A binding site made of exposed tryptophans poses a particular chemical problem: broad, flat rings offer plenty of surface to bury, but the polar groups beside them need either water or a hydrogen-bonding partner. The target here, a CBM2 domain-containing protein from Actinomycetes, presents such a surface to a nanobody. All structures and binding outcomes that follow are computed rather than measured.

Target sequence: MTYAVAGQWPGGFQGDVRVTVTGAPVSGWTLRWTFGGGQQISQAWNGTHTQTGANVAVTNAAWNGTITPGTPVTVGFLASWTGGNPAPTAFTLNNLPCTIG

Starting nanobody, numbered sequentially rather than by an antibody scheme: QVQLVESGGGSVQAGGSLRLSCAASGTTSGILVMGWFRQAPGKEREGVAALRVSDGSTYYADSVKGRFTVSLDNAKNTVYLQMNSLKPEDTALYYCAAVTLIRPGGRPIGARFYWGQGTQVTVSA

Predicted starting complex, target first:
Amino acid sequence: MTYAVAGQWPGGFQGDVRVTVTGAPVSGWTLRWTFGGGQQISQAWNGTHTQTGANVAVTNAAWNGTITPGTPVTVGFLASWTGGNPAPTAFTLNNLPCTIG
Amino acid sequence: QVQLVESGGGSVQAGGSLRLSCAASGTTSGILVMGWFRQAPGKEREGVAALRVSDGSTYYADSVKGRFTVSLDNAKNTVYLQMNSLKPEDTALYYCAAVTLIRPGGRPIGARFYWGQGTQVTVSA
């Protein structure tokens, strides 16, 4: 999976997360990560976000719940930040660790 | 579409002040943020100041805090950058930017940047 800052301005940014699978297809997914810089999501698309403190969860939309090899899913969001905008260092998909890369 | 036109750039001695203006026109109702970036020769463009339109919150790069003030005149769709106590290191091409939410049919799918052409600020020692 990949995490990118698609655009950034003082106090805010657009993030993009690309999720891929390498084995059996996944049906129904929740993507989770923890922010390290006080980032707070205000809006998300291609998934439904919740955030408790630094902990983010994004659940699939009705149309993108299946991820097959070679057909990635992208989640996007707008967020604020206060002290900096470090990338998250770990992600899970359905409670399994993702390879960042 | 959003069009941005900057003005107010120029040359000033260190310690002086300048005020930049950026007028927005076109489809301005979807603007989330208006702000200022700068690029010195041989350097990457950096964010300087931004204002969130919904509540007027302002944000600044550490290098300009206490010296620069961003403000918005909603009636004129114009954002300003008041630059005080200018230093030679502030010499750059200053760009106005607007961030809009892309929402076909009302549902957000992304954000888009619009950029002005830039206005030169030169601060001599």

In the starting model, the binder's V33 (CDR1), F37 (framework), V99 and F113 (both CDR3) gather around target W9, while A50 and Y59 of CDR2 meet target P10. Elsewhere in CDR3, R107 lies against target W63 and P108 against W45, and the backbones of I109 and A111 hydrogen-bond to target W45 and Q14, respectively.

In the first trial, the binder with V99→L is predicted to be comparable to the start, which remains the running best. Leucine keeps the contact with target W9 and reaches L78, but the binder loses A111's hydrogen bond to Q14 and F113's contact with G7. The gain and losses may cancel.

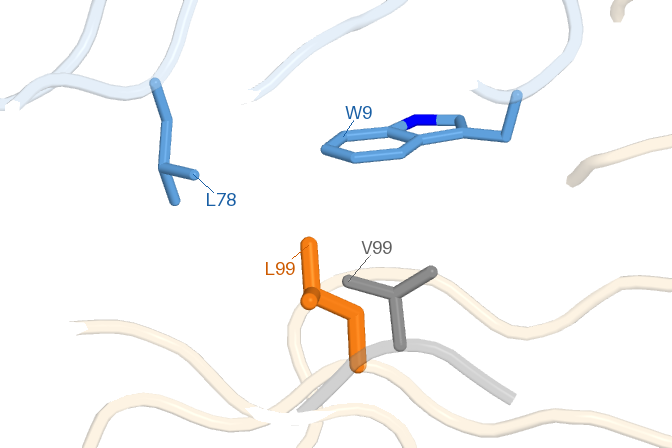
V99→L beside target W9 and L78, with the old side chain gray, the new one orange and target residues blue. Each close-up shows one of several predicted models, with close polar atoms joined by dashes; the text follows the consensus of the predictions, so the two can differ.

In a word, the prediction for I109→A is neutral, and it is not kept. Alanine only grazes target W45, without the backbone hydrogen bond; binder P108 gains target Q43 while R107 leaves W63. Isoleucine appears dispensable here.

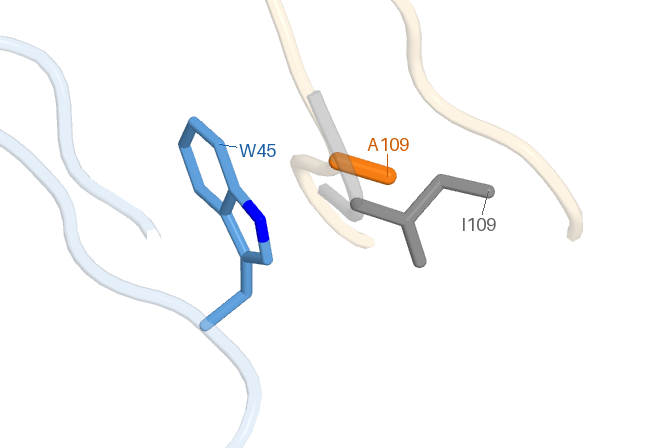
I109→A beside target W45.

After I109→W, predicted affinity is lower. The backbone hydrogen bond to target W45 survives, so the contacts do not explain the drop. An aromatic neighbor is evidently no guarantee that another ring will help.

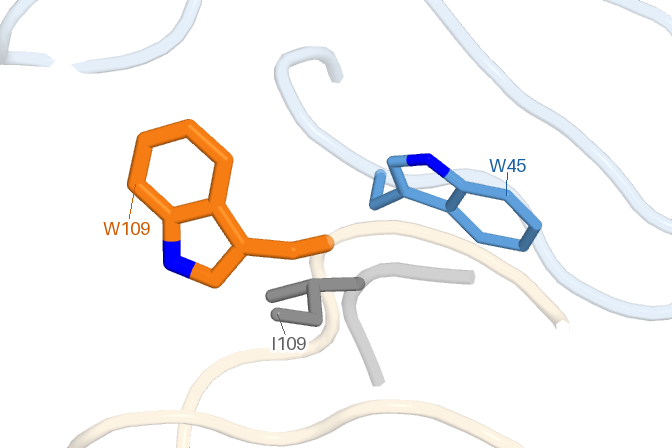
I109→W beside target W45.

Once L32→A/L101→N is introduced, the nanobody is expected to bind more weakly. Both leucines, in CDR1 and CDR3, skim target L78, and L101 also brushes Q43. The variant cannot be placed reliably, but shrinking one and making the other polar may remove useful hydrophobic support.

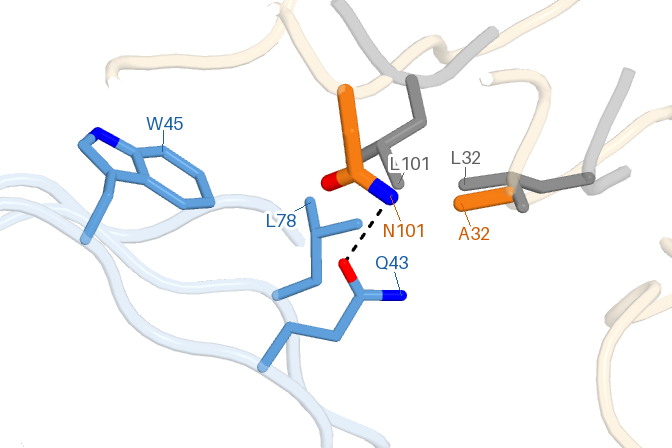
L32→A/L101→N near target Q43, W45 and L78.

The binder with L101→F is a weaker predicted hit than the running best. Its pose is also uncertain. Although leucine makes only light contact with target Q43 and L78, that need not mean there is room for a rigid ring.

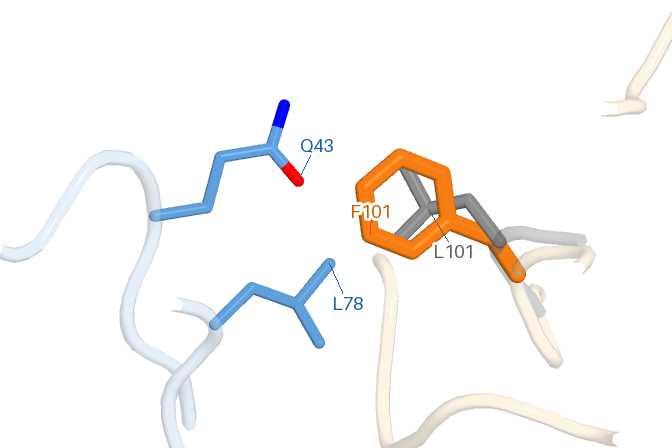
L101→F near target Q43 and L78.

The computed verdict on A50→W/I109→F is much worse. Large rings replace both the methyl group against target P10 and the isoleucine beside W45, and no dependable pose emerges. Crowding is plausible, though it cannot be assigned to either mutation.

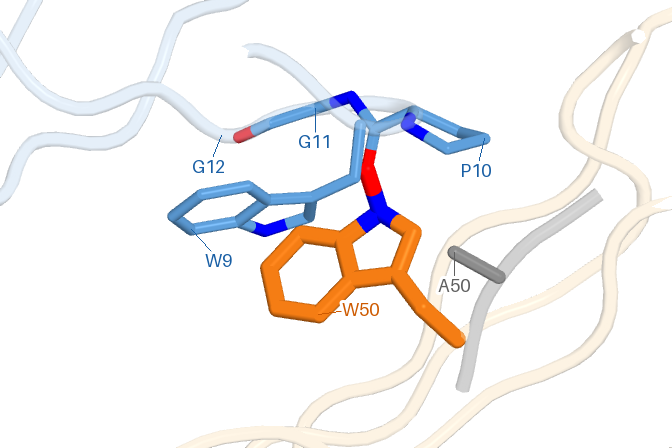
A50→W near target W9, P10, G11 and G12.

After V33→D/F113→R, modelled affinity is far lower. Both original side chains touch target W9, and F113 also covers G7. The new arrangement is unresolved, but charges are costly to strip of water and probably suit this nonpolar patch poorly.

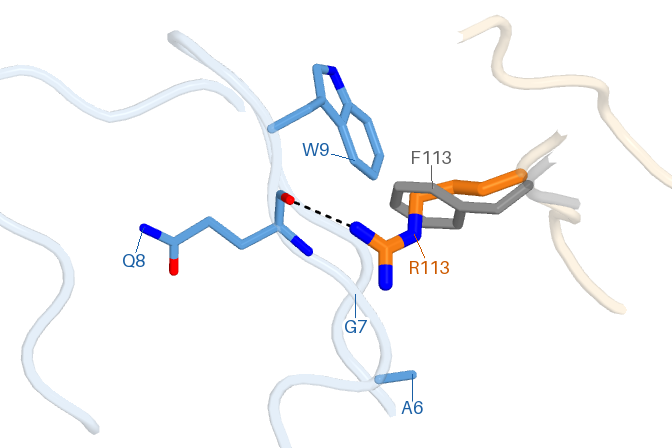
F113→R near target A6, G7, Q8 and W9.

With A50→M/R107→T in place, the model predicts a weaker binder, again without a trustworthy pose. Methionine adds bulk by target P10, while threonine shortens the side chain lying against W63. Either could be responsible, although both losing pairs involving position 50 enlarge it.

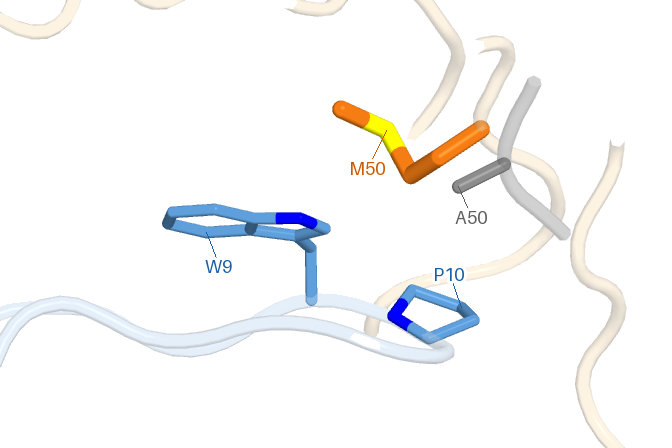
A50→M near target W9 and P10.

The binder carrying P108→N/F113→Q is predicted to fall short of the running best. N108 keeps target W45 and adds a hydrogen bond to Q43, but Q113 only brushes G7, Q8 and W9. The new bond may not repay the loss of phenylalanine's broad nonpolar face.

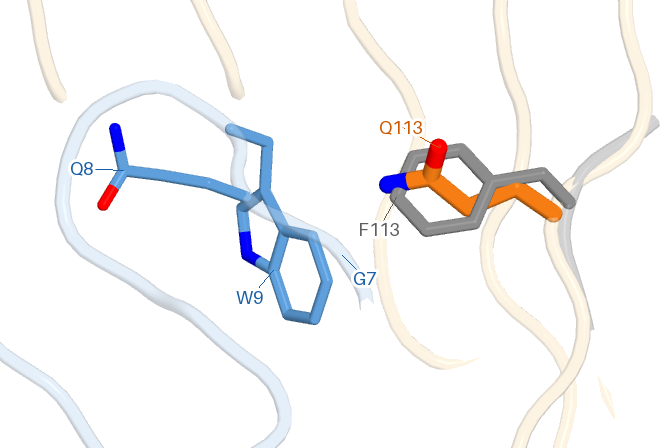
F113→Q near target G7, Q8 and W9.

Summed up in a word, the prediction for V33→I/P108→Q is better, and this becomes the running best. I33 touches target L78 as well as W9, and Q108 lies against W63 where proline met W45. The interface shifts: binder L32 settles against L78, Y59 gains W9, and A50 trades P10 for W9, while the backbone bonds from I109 to W45 and A111 to Q14 disappear. Fuller hydrophobic burial may outweigh those bonds, and removing proline may free the loop, but the two mutations share the credit.

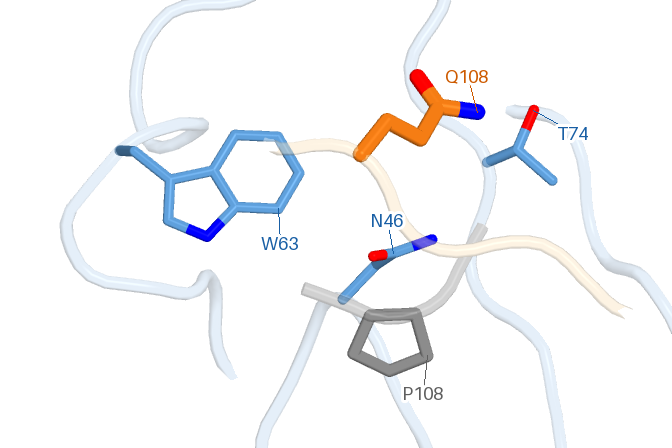
P108→Q near target N46, W63 and T74, with the old binder laid onto the new pose.

After G110→K in CDR3, predicted affinity is higher, and the mutation is carried forward. Lysine, like glycine, makes only glancing contact with target W45, so contacts do not account for the gain. Replacing a flexible glycine might steady the loop.

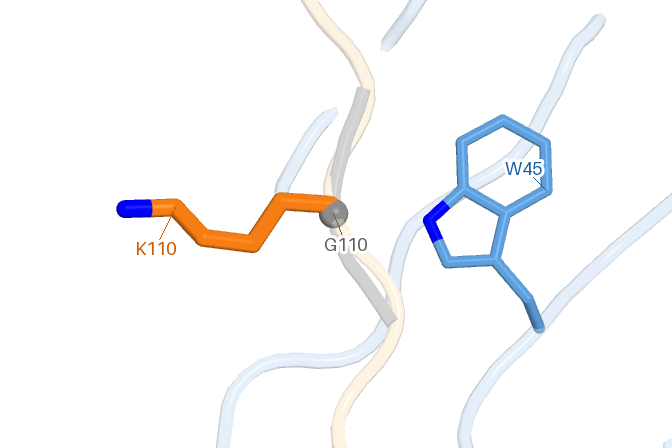
G110→K beside target W45.

Once Q108→L is introduced, the binder is predicted to be neither tighter nor weaker, so glutamine stays. Both side chains rest against target W63, suggesting that this contact does not depend on the amide.

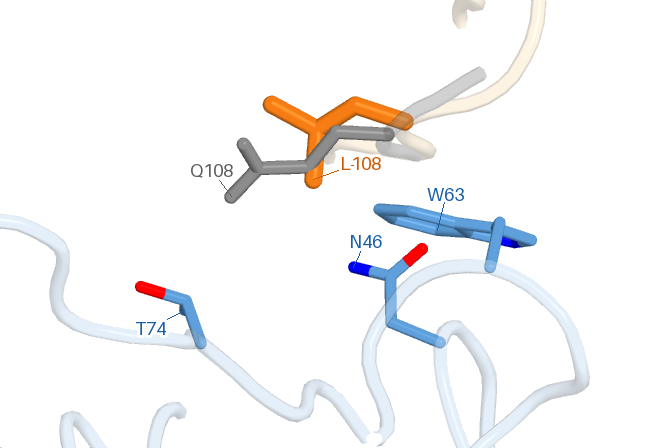
Q108→L near target N46, W63 and T74.

The binder with L101→F/R107→K is a far weaker predicted hit than the running best. F101 retains the contact that L101 now makes with target W45, and K107 retains W63, but binder L32 loses Q43 and F37 loses W9. Because L101→F was also unfavorable alone, the ring is the likelier cause, perhaps by displacing its neighbors.

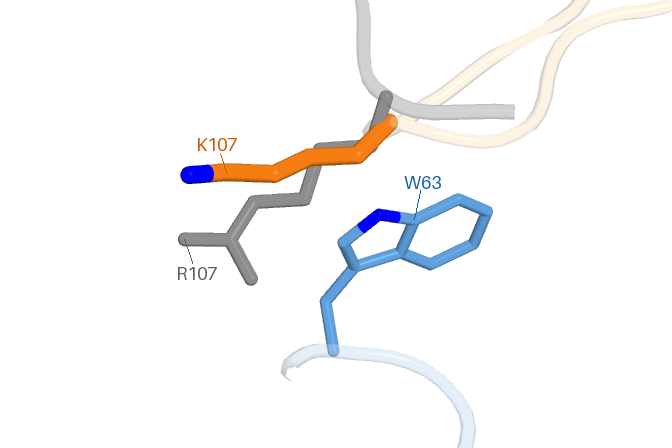
R107→K beside target W63.

For L32→H/L101→W, the computed outcome is much worse. In the running best, L32 fits against target Q43, W45 and L78, with L101 also on W45. The variant has no reliable pose; two rings, one of them polar, may fit badly where the leucines sit.

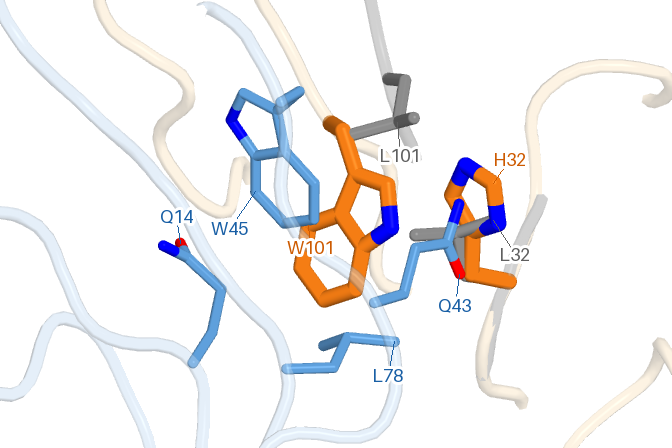
L32→H/L101→W near target Q14, Q43, W45 and L78, with the variant laid onto the earlier design's pose.

After V99→Q/I109→N, expected affinity is far lower. Q99 adds hydrogen bonds to target W9 and Q14. N109 adds one to N46, alongside the backbone bond that I109 by now makes there, and binder R52 reaches S42. However, binder L32 loses Q43, Y59 loses W9 and F113 loses A6. The new bonds may merely replace bonds to water while disturbing the close fit.

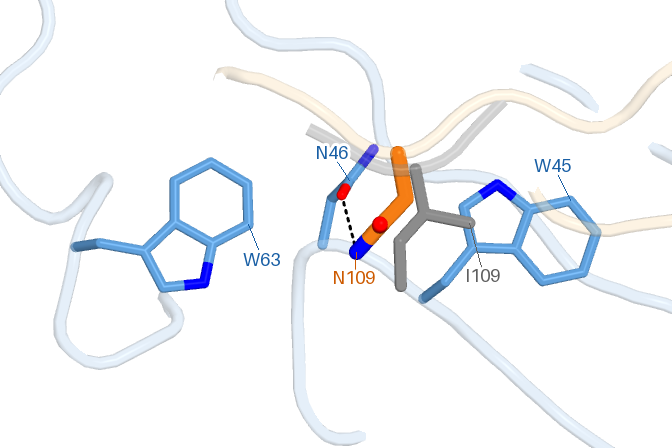
I109→N near target W45, N46 and W63.

Once R107→H/I109→R is introduced, the nanobody becomes a tighter predicted binder and the new running best. H107 keeps target W63, and R109 keeps both the W45 contact and the backbone bond to N46, while binder L32 loses Q43 and F113 loses W9. Histidine and arginine can both lie favorably against tryptophan, but the contacts neither explain the gain nor separate the two mutations.

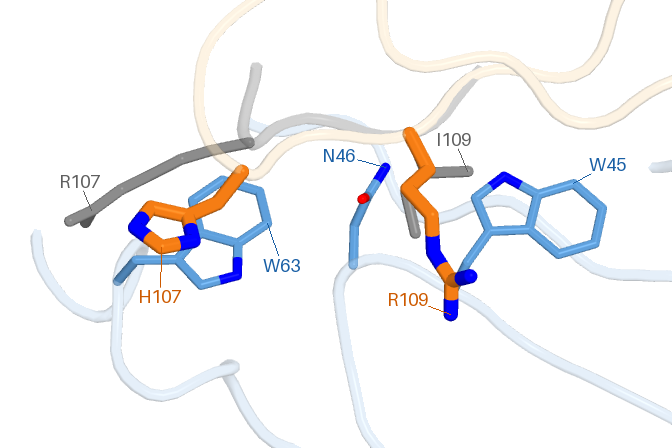
R107→H/I109→R near target W45, N46 and W63.

This last design is the best overall. It carries V33→I/R107→H/P108→Q/I109→R/G110→K, has a confidently modelled interface, and is predicted to bind far better than the start.

Final sequence: QVQLVESGGGSVQAGGSLRLSCAASGTTSGILIMGWFRQAPGKEREGVAALRVSDGSTYYADSVKGRFTVSLDNAKNTVYLQMNSLKPEDTALYYCAAVTLIRPGGHQRKARFYWGQGTQVTVSA

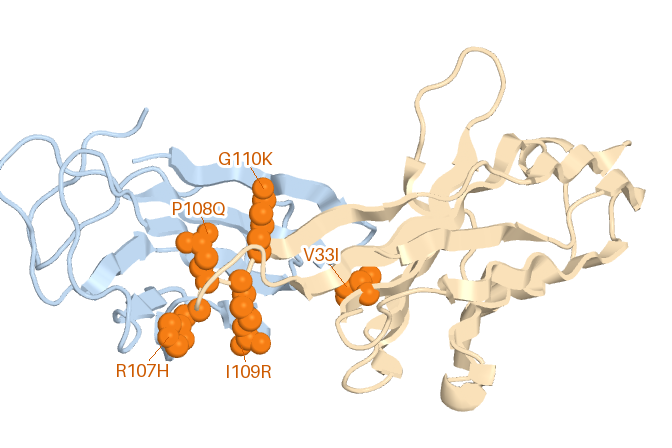
The whole final complex, with the target pale blue, the binder pale orange and side chains that differ from the start as orange spheres.

The predictions favor a binder that covers the target's tryptophans closely. Around target W9, that means nonpolar or aromatic side chains: I33, F37, a small A50, Y59 and V99, with F113 nearby over target A6, G7 and Q14. At target W45 and L78, they favor keeping the binder's leucines at 32 and 101. The CDR3 stretch facing W45 and W63 accepts more polarity: histidine at 107 together with arginine at 109, glutamine or leucine at 108, and lysine rather than glycine at 110. Hydrogen bonds from binder R52 to target S42 and from the R109 backbone to N46 complete the interface.

They disfavor aromatic rings at binder position 101 and tryptophan at 109. On the weaker evidence of paired mutations, they also argue against extra bulk at 50, charge at 33 or 113, and giving up nonpolar contact at 99 or 113 for extra hydrogen bonds.